Nanobody design against the thioesterase YigI

Target, the medium/long-chain acyl-CoA thioesterase YigI from Bordetella: MIGPFRHLAIHATNLASVMTGFEHNPFLHSLGAVIQSWGDGKIVLSMDLRPQHLNRQGALQGGVVCALLDAACGYSGLVPQMDDSQGNAVTISLAINFIGSVTGGQVLATGTVTGRGRKIYFARAEVCTPDGRILASAQGSFKYGGPQLMASSSTENPA

Starting nanobody, numbered sequentially along the chain: QVQLVESGGGSVQAGGSLRLSCAASGRTFSIKIMAWFRQAPGKERENVAVIYLETGSTYYAESVKGRFTISRDNAKNTVYLQMNSLKPEDTAVYYCAASTDRFIPILRLENYDYWGQGTQVTVSS

Backbone model:
Amino acid sequence: MIGPFRHLAIHATNLASVMTGFEHNPFLHSLGAVIQSWGDGKIVLSMDLRPQHLNRQGALQGGVVCALLDAACGYSGLVPQMDDSQGNAVTISLAINFIGSVTGGQVLATGTVTGRGRKIYFARAEVCTPDGRILASAQGSFKYGGPQLMASSSTENPA
Amino acid sequence: QVQLVESGGGSVQAGGSLRLSCAASGRTFSIKIMAWFRQAPGKERENVAVIYLETGSTYYAESVKGRFTISRDNAKNTVYLQMNSLKPEDTAVYYCAASTDRFIPILRLENYDYWGQGTQVTVSS
Repeated sequence: MIGPFRHLAIHATNLASVMTGFEHNPFLHSLGAVIQSWGDGKIVLSMDLRPQHLNRQGALQGGVVCALLDAACGYSGLVPQMDDSQGNAVTISLAINFIGSVTGGQVLATGTVTGRGRKIYFARAEVCTPDGRILASAQGSFKYGGPQLMASSSTENPA
Repeated sequence: QVQLVESGGGSVQAGGSLRLSCAASGRTFSIKIMAWFRQAPGKERENVAVIYLETGSTYYAESVKGRFTISRDNAKNTVYLQMNSLKPEDTAVYYCAASTDRFIPILRLENYDYWGQGTQVTVSS
């Protein structure tokens, strides 16, 4: 009784902390990104700016903004499955507009599913300051991934 | 249908501490975000701290970061603001606010559905 039950127990006891801190995603974790809220095809990520996030002019690096937009879009389609270790997605396309800049404080990336098919979903995202000033926007398409190798039907026991 | 009641305000010397409470009643299950705002005489009301009730994630204004802590007690439907190392510029009426929508710009007053009456905090030098 380790598989699905242990998975649910992890979700019940510690998953919100693990999911919010991105301990399962070393890149986002290293950026200091956290999940602030989620529900029904929508997610908000936040990140406190650190010196390593800034370009030589002291503004938030465009590559970091891209990472937040991609994550917000990608995770927005997985929100109902965040209590479930089986949710995966890969980016197919992402188009980004850089609109404003920021030199410090916190930024918020909000991702929203805009359409779902069986294997693909569409999402948009924005990176904003906490007072709602937009810094960048994106839209993209994402494929539900399900490499089942670890889900790994071969290791499941009959319940 | 939500009522918010602040308490814990008062007068304190600079460097002191106060703990504010905001008790929510009514249809509290609908609340997603709670926040503290403050308004000094002659100034605009400004955000102090925000807490997302579902995740416990927080935001702090730069002027209070490291000195103030927002927290929650979901069993009591209460949010707290622990204010340490108080300065005269922290003198203000402190307001509790709540939103039923967790996807709002959190610093904008118009995005909060419910407000308390306010509690005065006075920090003397």

All structures and binding outcomes here are model predictions, not experimental measurements.

Round 1. The starting nanobody is the first template, and the edit is L to M at position 107 in CDR3, where leucine rests against the target's loop residues P130 and D131. Predicted binding is much weaker, and the template stays. No reliable binding pose emerges, perhaps because the longer, more flexible methionine fits this loop poorly.

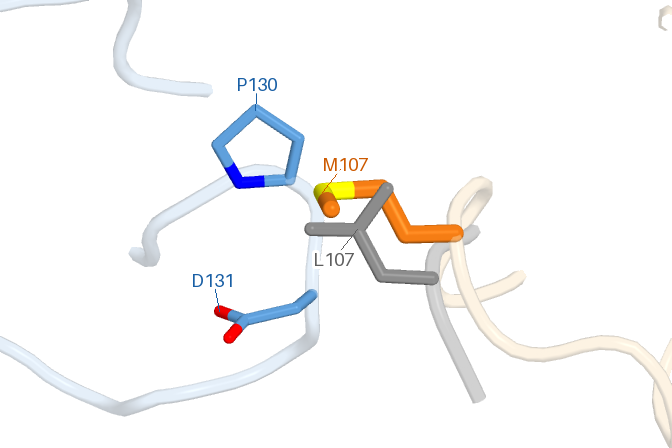
L to M at position 107 beside target P130 and D131, with the old side chain gray, the new one orange and target residues blue. Dashes in these pictures mark polar contacts in a single prediction; the discussion ignores those that don't recur across predictions.

Round 2. Next is T to G at position 55 in CDR2. Threonine hydrogen-bonds to the backbone of target Q36 and touches W38. The edit is predicted to be very damaging and is dropped. The model cannot place this variant with confidence. Glycine has no side chain for bonding or packing, and probably loosens the loop too.

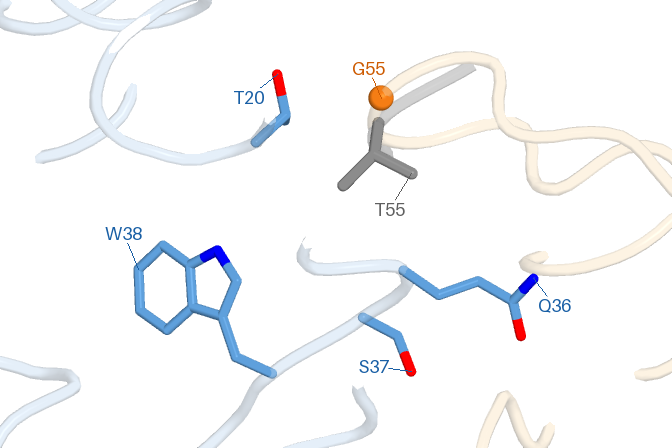
T to G at position 55, near target Q36 and W38.

Round 3. Three edits come together: F to S at position 29, R to I at 102 and L to A at 107. F29 in CDR1 has no steady target contact, R102 in CDR3 touches target S37 and bonds to the W38 backbone, and L107 lies against P130 and D131. The variant comes out ahead in the prediction and becomes the template. In a shifted pose, S29 stays clear of the target, I102 trades the bond for packing on S37, W38 and V44, and A107 adds a backbone hydrogen bond with P130. A smaller residue may let CDR3 settle closer, but no single edit can be credited.

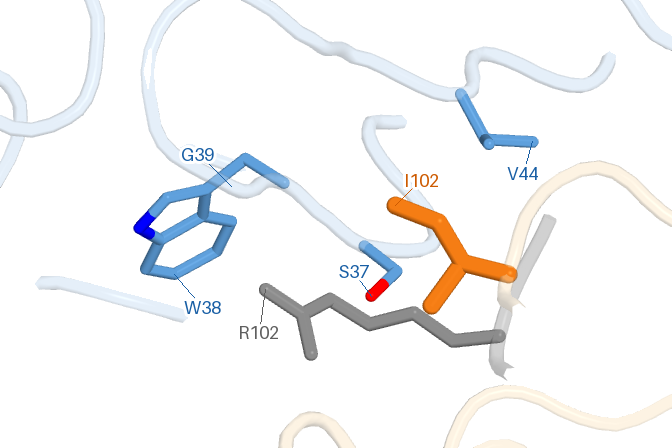
R to I at position 102, near target S37, W38 and V44.

Round 4. The edit is Y to Q at position 52 in CDR2, where the ring lies against target strand residues Q36 and S37. The result is a large predicted loss, so the template is unchanged. No dependable pose is found. Flexible glutamine probably gives up the ring's packing without placing a useful bond.

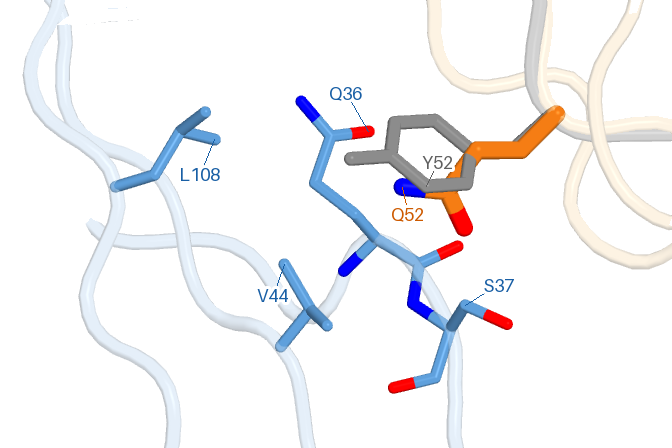
Y to Q at position 52, overlaid on the template's pose near target Q36 and S37.

Round 5. N to S at position 111 alters a CDR3 residue with no steady target contact. Predicted binding is stronger, and this becomes the template. Serine makes no steady contact either, but binder F103 now reaches target G111, and binder R108 swaps packing on D131 for a bond to its backbone. The effect may be indirect, through loop shape.

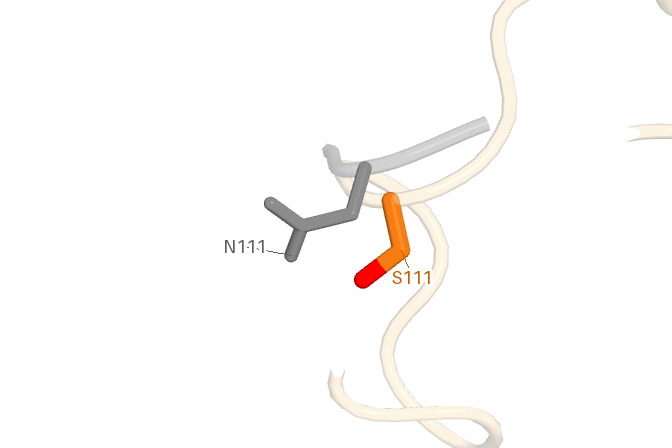
N to S at position 111, with no target residue close enough to be drawn.

Round 6. The edits are S to Y at position 57, I to H at 102 and F to W at 103. In CDR2, S57 bonds to target Q36 and the I35 backbone. I102 touches S37, W38 and V44, while F103 covers K42, I43, V44, T110 and G111. This variant is predicted to bind much worse and is discarded. Its placement is uncertain. Three bulkier side chains may crowd the strands, though their effects cannot be separated.

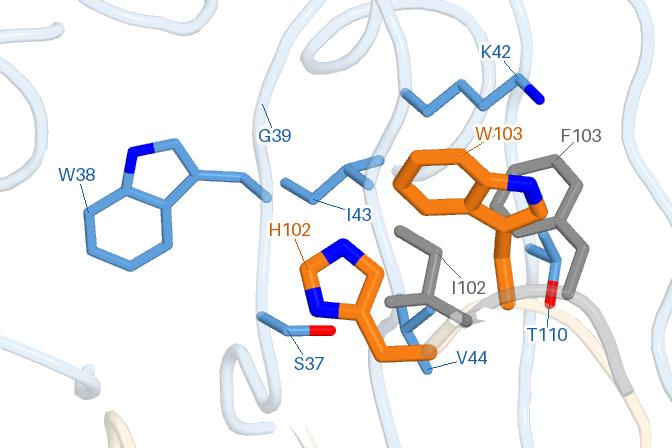
I to H at position 102 and F to W at 103, near target W38, K42 and V44.

Round 7. Y to G at position 52 replaces the ring lying on target Q36 and S37. The variant falls far behind in the prediction, and tyrosine stays. Glycine only grazes Q36. Binder T55 and S57 find new bonds to the I35 backbone and S46, but the S57 bond to Q36 and the R108 bond to D131 disappear. Removing the side chain seems to cost more than the rearrangement returns.

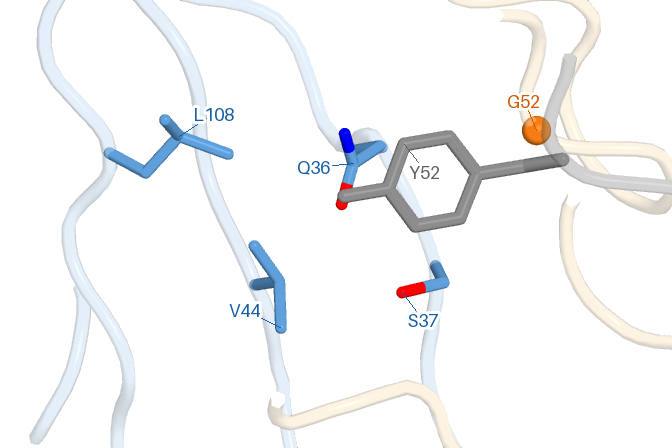
Y to G at position 52, near target Q36 and S37.

Round 8. This round combines T to D at position 55, Y to F at 59 and F to Y at 103. T55 touches target T20, Q36 and W38 and bonds to the Q36 backbone, Y59 in CDR2 rests on Q106 and P130, and F103 covers the patch around V44. The set is predicted to be highly damaging and is dropped. No confident complex results. Aspartate normally cannot donate a side-chain hydrogen bond as threonine does, but either ring edit could also be responsible.

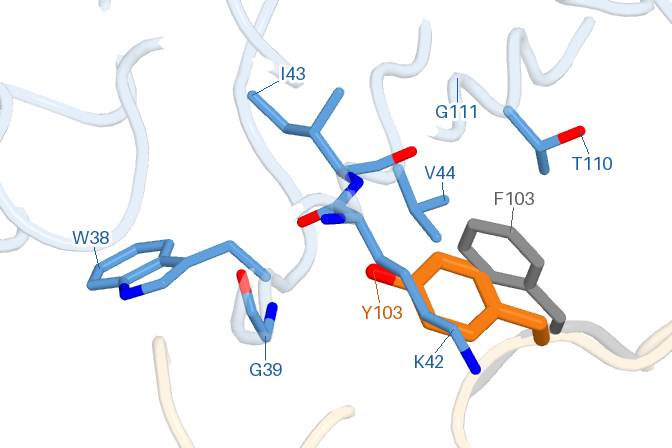
F to Y at position 103, overlaid on the template's pose near target K42, V44 and T110.

Round 9. I to K at position 102 changes a residue packed against target S37, W38 and V44. The edit is predicted to be advantageous and joins the template. The pose shifts, and lysine touches S37 and bonds to the W38 backbone, as the original arginine did. Binder F103 moves off T110 and G111 onto W38. A long hydrogen-bond donor appears to suit this exposed backbone.

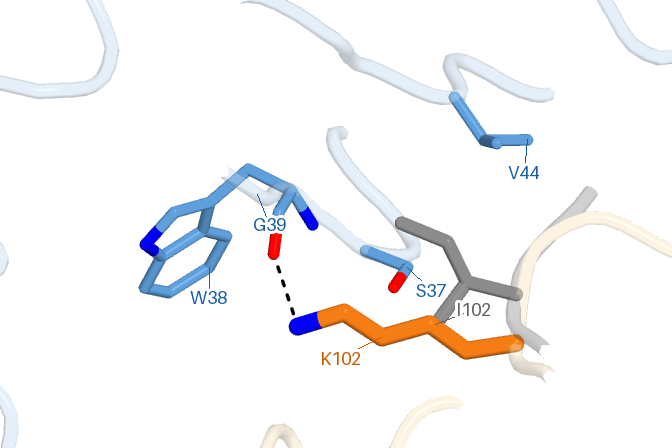
I to K at position 102, near target S37 and W38.

Round 10. The edit is Y to S at position 52, where tyrosine still packs against target Q36 and S37. It brings a predicted gain and is carried forward. Serine bonds to the Q36 backbone. Binder T55 gains a bond to the I35 backbone, S57 switches its bond from Q36 to S46, and the T58 backbone bonds to target Q106. A short hydroxyl side chain probably lets CDR2 approach while anchoring it, which glycine cannot do and glutamine may be too long for.

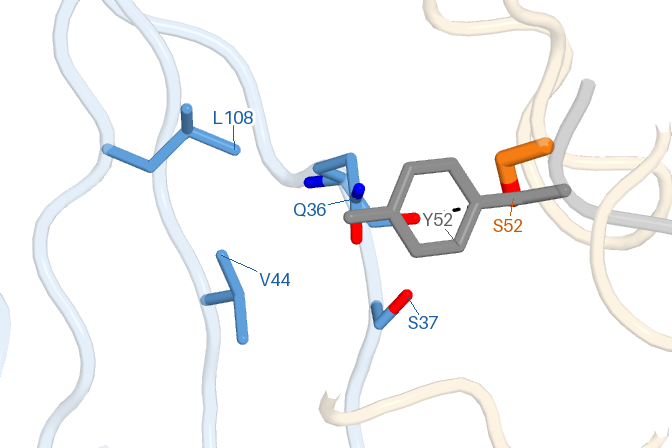
Y to S at position 52, near target Q36 and S37.

Round 11. The edits are L to T at position 53, K to Y at 102 and F to W at 103. L53 in CDR2 has no steady target contact, K102 bonds to target S37 and the W38 backbone, and F103 touches S37, W38, K42 and V44. Predicted binding is far weaker, leaving the template in place. No pose is trustworthy. As in round 6, a ring at 102 accompanies tryptophan at 103, which suggests crowding without identifying a culprit.

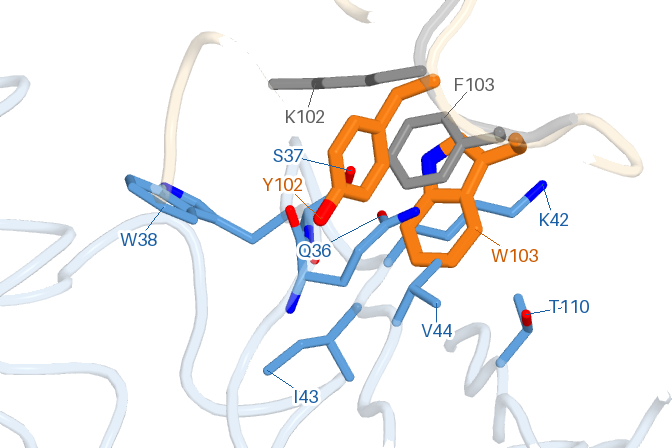
K to Y at position 102 and F to W at 103, overlaid on the template's pose near target S37, W38 and V44.

Round 12. Here S to Y at position 57 joins Y to F at 59 and I to R at 106. S57 touches target Q36 and bonds to S46, and Y59 rests on Q106 and P130. In CDR3, I106 packs against target L108 and P130 and shares a backbone bond with P130. The prediction is a heavy loss, and none is kept. The model settles on no clear pose. Bulk at 57 or charge against a nonpolar patch could each contribute.

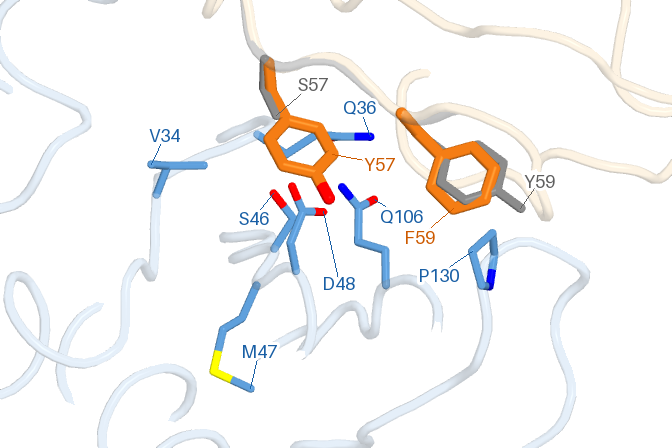
S to Y at position 57 and Y to F at 59, overlaid on the template's pose near target Q36, S46 and Q106.

Round 13. I to W at position 106 alters the side chain resting on target L108 and P130. The variant is predicted to bind far worse, so isoleucine stays. Tryptophan keeps the backbone bond with P130 but packs on Q36 instead. Binder S52, T55 and S57 lose their bonds to Q36, I35 and S46 respectively, suggesting that the large ring displaces CDR2.

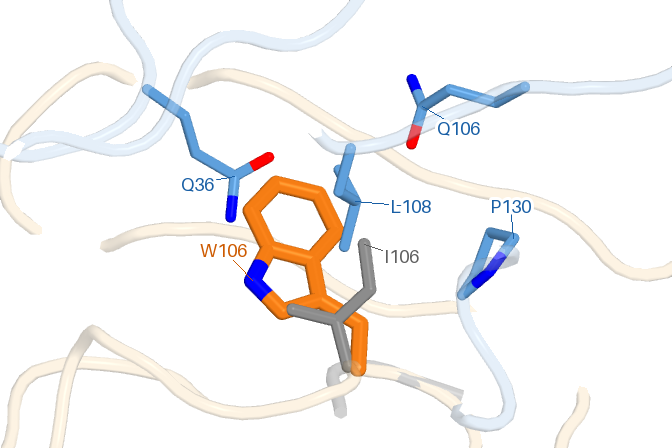
I to W at position 106, near target Q36, L108 and P130.

Round 14. E to I at position 54 changes a CDR2 residue touching target W38. The edit is predicted to be tolerated, with about the same binding, and the template stays. Isoleucine touches both S37 and W38, while binder S57 loses its contacts with Q36 and S46. These changes may roughly cancel.

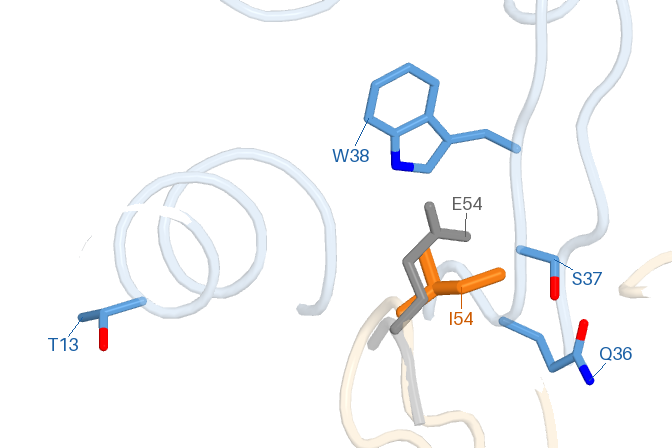
E to I at position 54, near target S37 and W38.

Round 15. The edits are S to R at position 57, T to V at 58 and Y to F at 59. S57 touches target Q36 and bonds to S46, the T58 backbone bonds to Q106, and Y59 lies on Q106 and P130. The variant comes out well behind in the prediction and is dropped. It cannot be placed reliably. Arginine may be too large for serine's site, but the other edits are never tested alone.

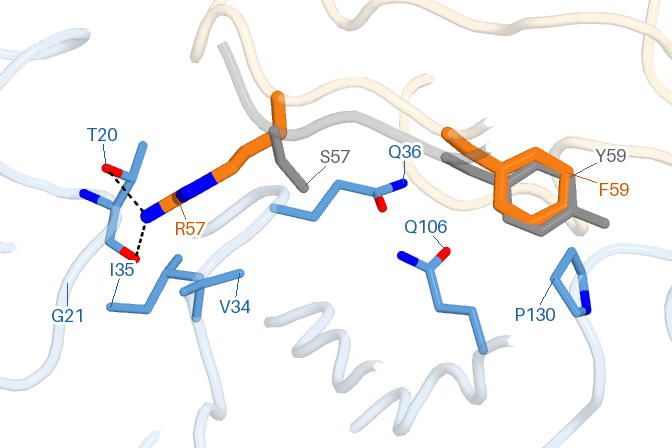
S to R at position 57 and Y to F at 59, overlaid on the template's pose near target Q36, Q106 and P130.

The best design is the round 10 template, which carries S29, S52, K102, A107 and S111. It is predicted to bind far better than the start, with a confidently modelled interface.

Final sequence: QVQLVESGGGSVQAGGSLRLSCAASGRTSSIKIMAWFRQAPGKERENVAVISLETGSTYYAESVKGRFTISRDNAKNTVYLQMNSLKPEDTAVYYCAASTDKFIPIARLESYDYWGQGTQVTVSS

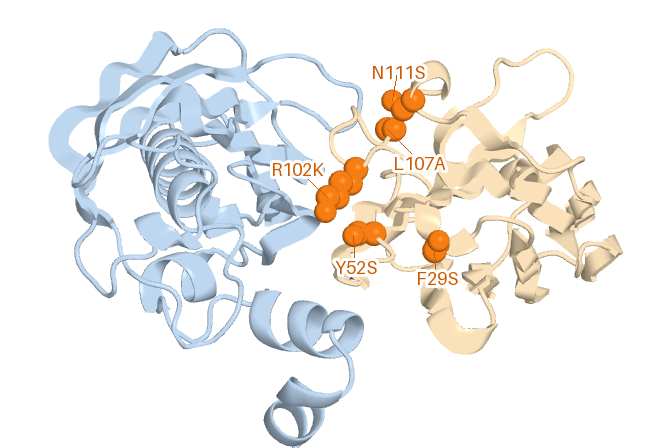
The final complex, with the target pale blue, the binder pale orange and side chains that differ from the start as orange spheres.

The predictions favor a binder that hydrogen-bonds along the target's I35 to W38 strand and grips its P130 to G132 loop. In CDR2, that means small hydroxyl residues: S52 and T55 for the strand's backbone, and S57 for target S46. Binder T58 and Y59 engage target Q106, while position 54 accepts either glutamate or isoleucine.

In CDR3, they favor a long donor such as lysine at 102 for the W38 backbone, and phenylalanine at 103 against target W38, K42 and V44. Binder P105 through R108 hold the target loop, with a medium-sized aliphatic side chain at 106 and backbone bonds from 106 and 107 to P130. Alanine at 107 is supported only in combination, whereas serine at 111 helps on its own, apparently indirectly.

The single edits predicted to be worth avoiding are glycine at 52 or 55, glutamine at 52, tryptophan at 106 and methionine at 107. Aspartate at 55, bulk at 57, phenylalanine at 59, rings at 102, larger rings at 103 and arginine at 106 appear only in losing combinations, so their individual costs remain uncertain.